# Minibinder swaps against a Leptospirillum DUF5069 domain-containing protein

Target sequence: MAHDRSGGKVGTTEVPGAAPFRPRNGRLRAGGLPWLARMIDKGRAFRSGTLGDYAFPCSMDLDLLRYLGMEPEAFLALLDLCPQEQTLLETLGIESRPSSEKSLWAEVFEVRHARLLNELDKEEQDERIGNTK

Starting binder: QKELLKLMTRPQLFNYYYKIFKEYKKKGKSEEEFVAFLKKEMKKYKDSSKIRKVLKLLIAYAQRASRRGFWSPKGLQSQQ

The two are predicted to dock like this:
């Protein structure tokens, strides 16, 4: 099962002087859906060759894509077509989906993946604390 | 089958026609042949603005991709 970030921090070598790719938080909502903002960021980085140690698609990406009814390659093609995120959300018809349907899916998703989401939150907090002056 | 497509959401419709695009590329068909197929589909679905909007999007994508090289299998193969 593919994780959001293959290889983890242990055993990877970062390029000196390069800013590491950091996708948006997995809990951040886009169009009322968790993970979508993060998946957009990872998909664009995949297309530009800047994904680093992250994986696309990971199991959480596949979970969201299944809900949307899309395969990863089709989603990437749609990203190429829609460089602006608002256009992408409109094209996907995300806002026209019933709010109750999205909320139910989101609740199940966040429970199913709670351990990963909590680990990502902690990692982001640790990195910010280390960088805060 | 025509009625089945009308039940699909926009992401499902985009995915459906994107898979056909992959088959056209696999068979060595041109971007122009794919666009011609999509225009034929536009006529078939005159009564569905949802399907027609997705088809217009894919026509625009195919024409842009041809001019910019986004049609290239090299770009798609990097996903593997």
């Amino acid at each position: 099962m593919a994780h959001d970030r293959s290889g983890g921090k242990v055993g990877t070598t970062e390029v000196p002087g390069a800013a590491p790719f950091r996708p948006r938080n997995g809990r951040l909502r886009a169009g009322g859906l968790p993970w979508l903002a993060r998946m957009i960021d990872k998909g664009r980085a995949f297309r530009s060759g800047t994904l680093g140690d992250y994986a696309f698609p990971c199991s959480m990406d596949l979970d969201l894509l299944r809900y949307l009814g899309m395969e990863p390659e089709a989603f990437l093609a749609l990203l190429d077509l829609c460089p602006q995120e608002q256009t992408l959300l409109e094209t996907l018809g995300i806002e026209s989906r019933p709010s109750s349907e999205k909320s139910l899916w989101a609740e199940v998703f966040e429970v199913r993946h709670a351990r990963l989401l909590n680990e990502l939150d902690k990692e982001e907090q640790d990195e910010r604390i280390g960088n805060t002056k | 089958q025509k009625e089945l497509l009308k039940l699909m959401t926009r992401p499902q419709l985009f995915n459906y026609y994107y898979k056909i695009f992959k088959e056209y590329k696999k068979k060595g068909k041109s971007e122009e042949e794919f666009v011609a197929f999509l225009k034929k589909e536009m006529k078939k679905y005159k009564d569905s603005s949802k399907i027609r909007k997705v088809l217009k999007l894919l026509i625009a994508y195919a024409q842009r991709a041809s001019r910019r090289g986004f049609w290239s299998p090299k770009g798609l193969q990097s996903q593997q």

All structures and effects on binding here came from computational prediction, not measurement.

## Step 1: Q12→D and L57→Y

With Q12→D and L57→Y in the binder, binding was predicted to be far poorer. Q12, on helix 2, had only grazed target L68 and G69, while L57, on helix 4, had rested against target L81 and T91. The variant had no reliable bound pose. A bulky tyrosine may have crowded that patch, though the aspartate could also have contributed.

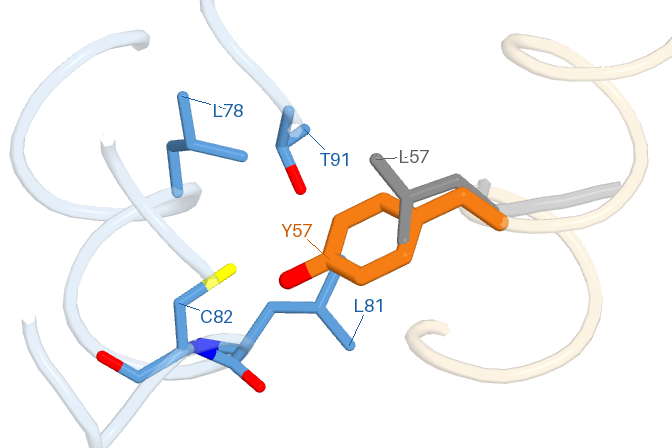
L57→Y laid onto the earlier pose near target L78, L81, C82 and T91, with the old side chain gray, the new one orange and target residues blue. The close-ups each come from a single predicted structure, whose polar contacts are dashed; the discussion ignores those that don't recur across predictions.

## Step 2: N15→M and Y18→H

Put simply, N15→M with Y18→H made the modelled binder stick much less tightly. On helix 2, N15 had touched target M70, E71 and A74 and hydrogen-bonded to the E71 backbone. Y18 had covered target E73, A74 and A77. No convincing complex emerged, perhaps because methionine cannot replace that bond and histidine offers a smaller, more polar ring.

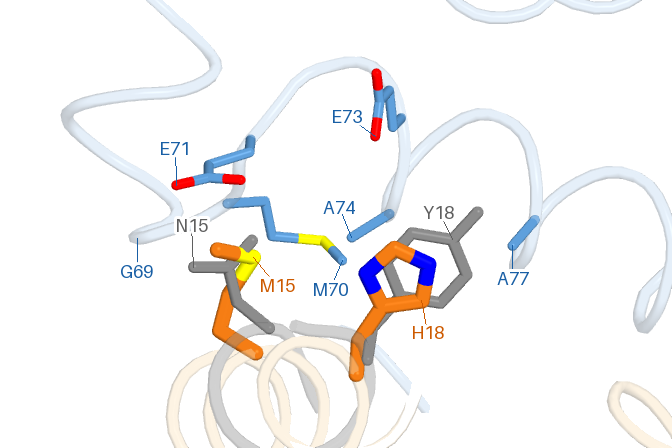
N15→M and Y18→H beside target G69, M70, E71, E73, A74 and A77.

## Step 3: N15→H and S78→L

N15→H and S78→L were expected to lower affinity sharply. The binder's S78 was a loop residue without lasting target contact, which made N15 the likelier cause of the uncertain pose. Histidine can form hydrogen bonds, but its ring may not have fitted where the small amide reached the target's E71 backbone.

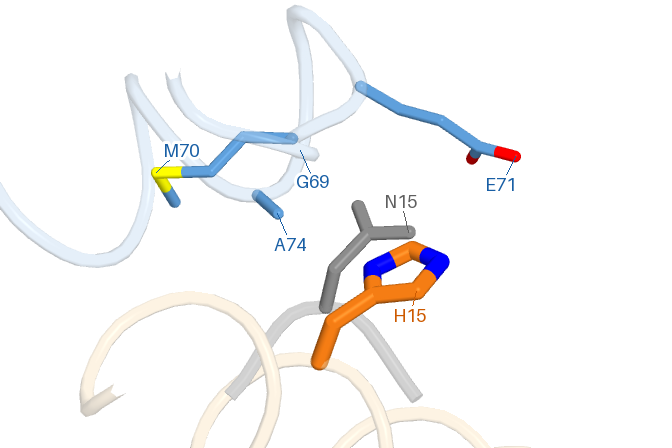
N15→H beside target G69, M70, E71 and A74.

## Step 4: L57→H and L76→A

If L57→H and L76→A were made, predicted binding was much weaker, and the binder could not be placed reliably. Its loop residue L76 had merely brushed target R47. L57 had now twice given way to a ring with polar atoms, hinting that target L81 preferred an aliphatic neighbor, although neither swap was tested alone.

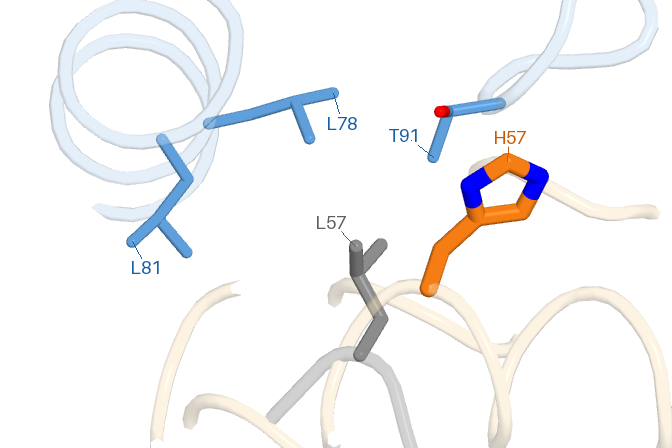
L57→H near target L78, L81 and T91.

## Step 5: K22→H and G75→Y

K22→H with G75→Y left the modelled binder sticking about as before, and the pair was not kept. Histidine gave up the salt bridge from K22, on helix 2, to target E71, suggesting that this bridge was dispensable. Binder loop position 75 made no persistent target contact as either glycine or tyrosine.

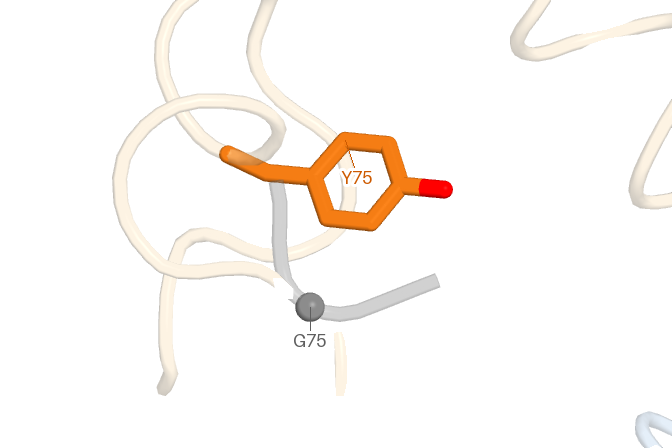
G75→Y, with the old binder laid onto the new pose and no target residue close enough to draw.

## Step 6: R10→Y and L76→Y

R10→Y and L76→Y were expected to reduce affinity greatly. R10, on helix 2, had hydrogen-bonded to the backbone of target E90 and leaned on target L92, whereas L76 had been marginal. With no dependable pose for the variant, the effects of the two tyrosines could not be separated.

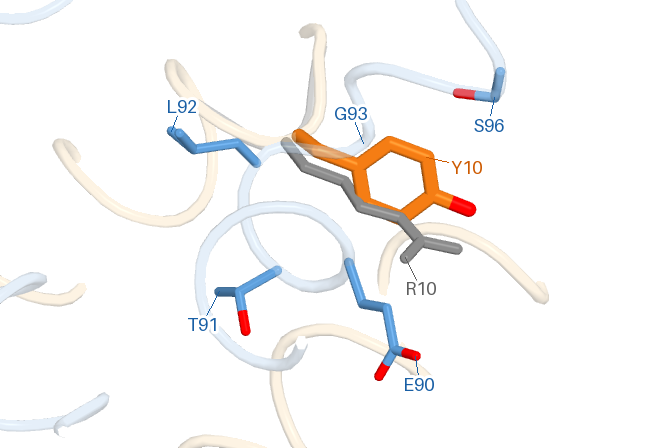
R10→Y near target E90, T91, L92, G93 and S96.

## Step 7: N15→A and A60→E

With N15→A and A60→E, binding was likely to be far poorer, and no clear pose was found. A60, on helix 4, had made no steady target contact. Alanine at binder position 15 removed the amide and much of the surface that had met target M70, E71 and A74, a plausible reason for the drop.

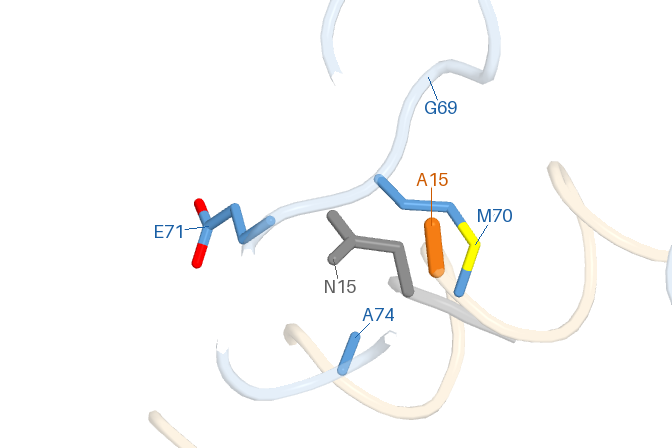
N15→A beside target G69, M70, E71 and A74.

## Step 8: Y18→N and G75→E

Y18→N with G75→E greatly loosened the binder's predicted hold and left its placement uncertain. Since G75 had no regular target contact, suspicion fell on position 18. A short, polar asparagine would probably have covered target A74 and A77 poorly compared with an aromatic ring.

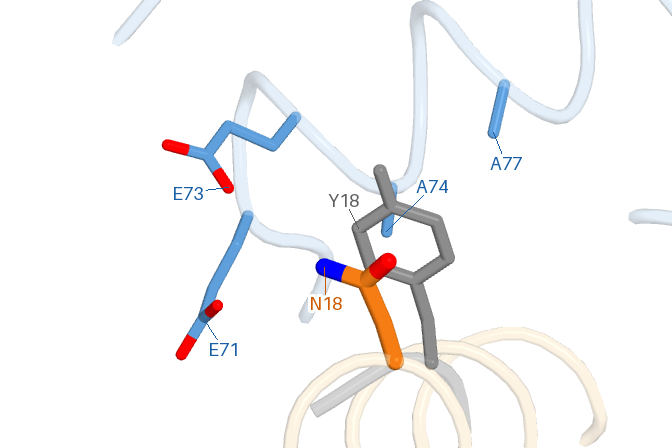
Y18→N near target E71, E73, A74 and A77.

## Step 9: R10→Y and Q79→I

R10→Y and Q79→I were expected to lower affinity. Y10 lay against target T91 and L92 but lacked arginine's hydrogen bond to target E90. In the binder's loop, I79 lost the contact Q79 had made with target E73. Either change could have been responsible.

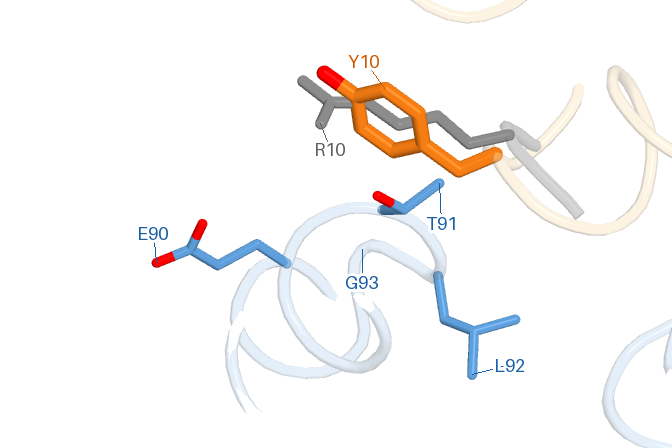
R10→Y beside target E90, T91, L92 and G93.

## Step 10: Y18→R

If Y18→R was made alone, computed binding was far poorer, with no trustworthy pose. Although target E73 offered an opposite charge nearby, the tyrosine had also covered the methyl groups of target A74 and A77. A flexible, charged side chain apparently could not stand in for the ring there.

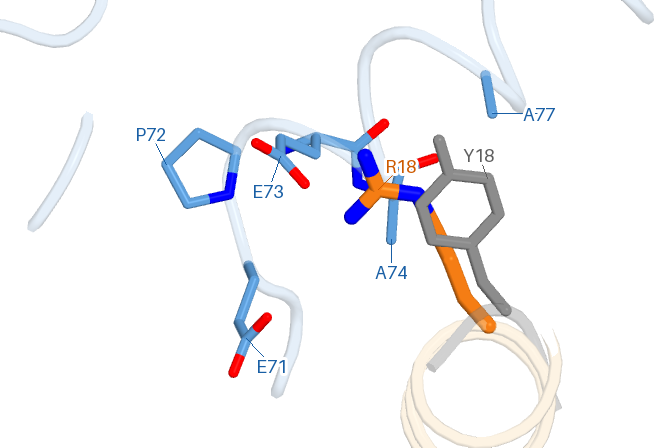
Y18→R laid onto the earlier pose near target E71, P72, E73, A74 and A77.

## Step 11: Y18→F

In short, Y18→F made the modelled binder stick much more tightly, and it became the current lead. F18 met the same target residues as tyrosine, E73, A74 and A77, so the contacts alone did not explain the gain. Removing the hydroxyl may have spared a polar group from being shielded from water. A preference for a nonpolar ring would also fit the histidine, asparagine and arginine results.

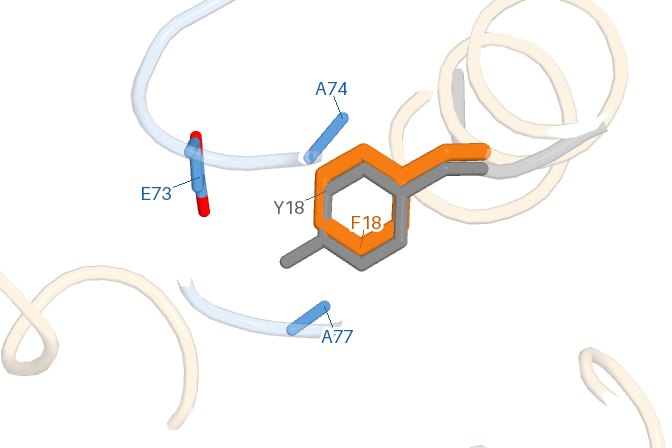
Y18→F against target E73, A74 and A77.

## Step 12: K19→R and A60→E

K19→R and A60→E were expected to raise affinity over the current lead, and both were carried forward. R19, on helix 2, kept lysine's packing and salt bridge with target E71. In the lead, A60 had just reached target L81; the longer E60 settled against it, presumably through its methylene groups. Neither swap could be credited alone, but tolerance of E60 here pointed further toward N15→A as the trouble in step 7.

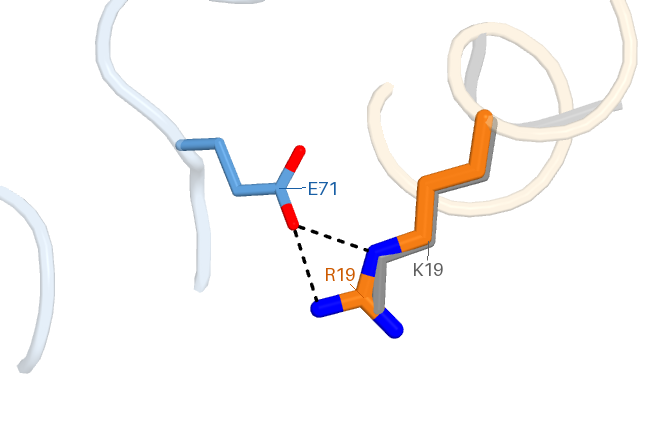
K19→R beside target E71.

## Step 13: R10→G and P11→A

With R10→G and P11→A, binding was likely to be better, and this variant became the current lead. G10 gave up the hydrogen bond to target E90 and only skimmed target T91, L92 and G93. A11 kept proline's contacts with target M70 and L92, added target L68, and formed a backbone-to-backbone hydrogen bond with L92. Elsewhere, binder N15 stopped packing against target E71 but kept its hydrogen bond.

Unlike proline, alanine has a backbone NH to donate, and glycine may have made room for a close approach. The two contributions were not separated.

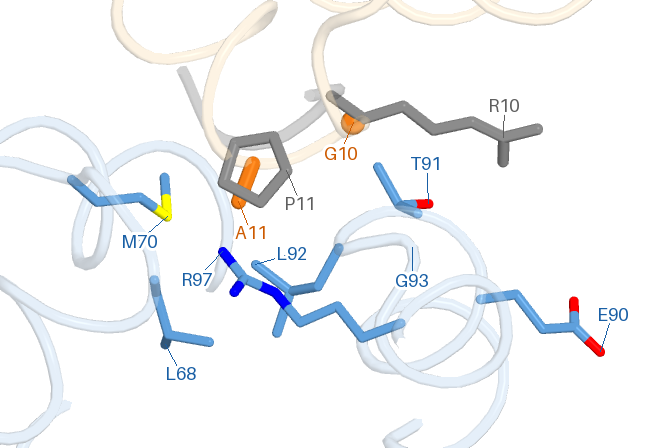
P11→A and R10→G near target L68, M70, E90, T91, L92, G93 and R97.

## Step 14: F14→K and N15→M

F14→K with N15→M made the modelled binder stick far less tightly than the current lead, without a credible pose. F14, on helix 2, had sat among target M70, A74, A77, L78 and L81, a hydrophobic patch where burying lysine would probably be costly. Methionine also removed the amide that bonded to target E71.

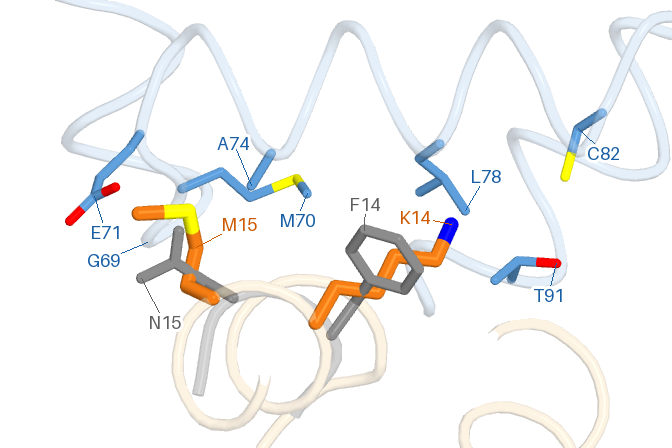
F14→K and N15→M laid onto the earlier pose near target G69, M70, E71, A74, L78, C82 and T91.

## Step 15: F14→R and K53→Q

F14→R and K53→Q were expected to cut affinity severely, and the complex was again uncertain. K53, on helix 4, had been in only faint contact with target E90 and T91. The likelier cause was putting a charge into F14's nonpolar site, this time with N15 intact.

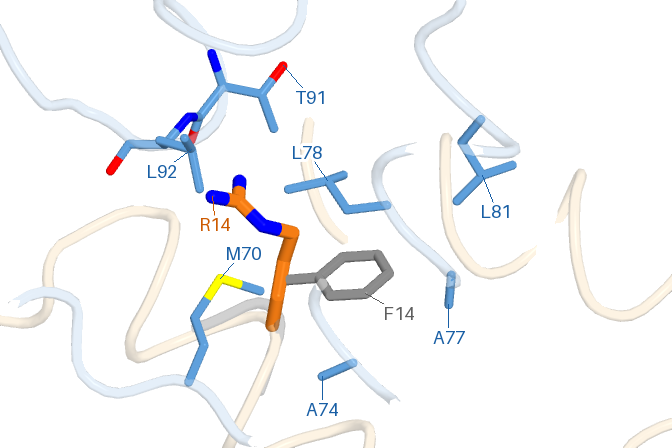
F14→R laid onto the earlier pose among target M70, A74, A77, L78, L81, T91 and L92.

## Step 16: G10→L and R64→D

If G10→L and R64→D were made, predicted binding was poorer than the current lead's. L10 pressed on target T91, while binder A11 lost its packing with target L68 and L92 and its backbone bond to L92. Leucine may have propped this end of the helix away. On helix 4, D64 also lost arginine's hydrogen bond to the backbone of target D80, whose charge it may have repelled.

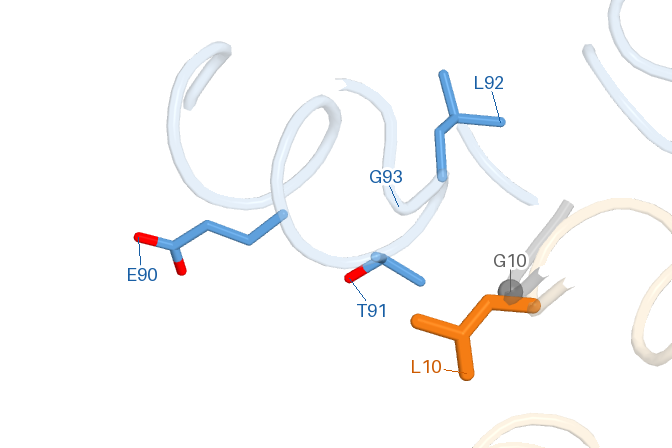
G10→L near target E90, T91, L92 and G93.

## Step 17: K53→H and R64→K

K53→H with R64→K left the modelled binder holding on about as well as the current lead, which was retained. K64 preserved the hydrogen bond to the target's D80 backbone, as might be expected of another long donor. H53 gained packing and a hydrogen bond with target T91, without an evident net benefit.

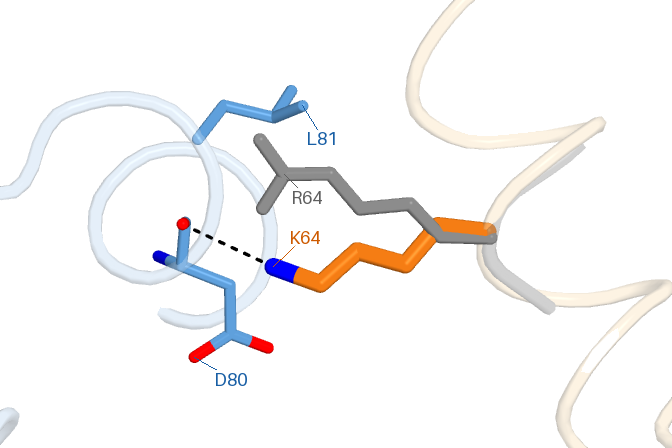
R64→K beside target D80 and L81.

## The best design

The best design came from step 13 and carried R10→G, P11→A, Y18→F, K19→R and A60→E. It had a confidently modelled interface and was predicted to bind far better than the starting binder.

Final binder: QKELLKLMTGAQLFNYYFRIFKEYKKKGKSEEEFVAFLKKEMKKYKDSSKIRKVLKLLIEYAQRASRRGFWSPKGLQSQQ

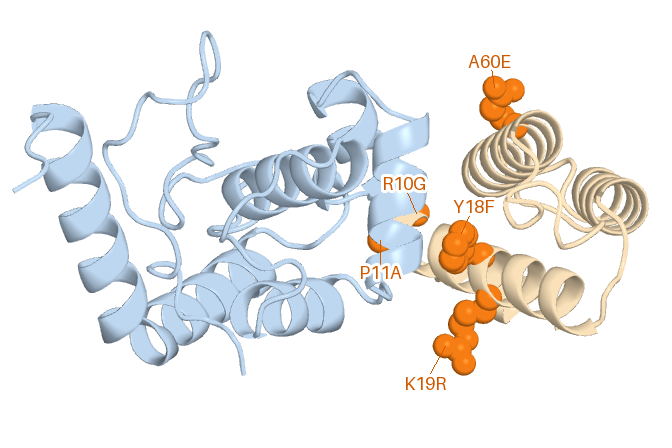
The final complex, with the target pale blue, the binder pale orange and side chains that differ from the start as orange spheres.

## What the predictions favored

The predictions favored nonpolar rings on helix 2: binder F14 among target M70, A74, A77, L78 and L81, and F18 over target E73, A74 and A77. Between them, N15 supplied a compact amide for the target's E71 backbone. Small residues at binder positions 10 and 11 were favored together, with A11 bonding to the target's L92 backbone.

Binder R19 and K22 paired with target E71, and K22 also with E73, though K22 appeared replaceable. On helix 4, L57, E60 and the unvaried Y61 packed around target L81, while either arginine or lysine at position 64 reached the target's D80 backbone.

The predictions argued against polar or charged side chains at binder position 18, positive charge at 14, replacing N15, tyrosine or histidine at 57, bulk at 10 beside A11, and aspartate at 64. Only Y18→F and Y18→R were tested alone, so the other preferences were inferred from paired swaps.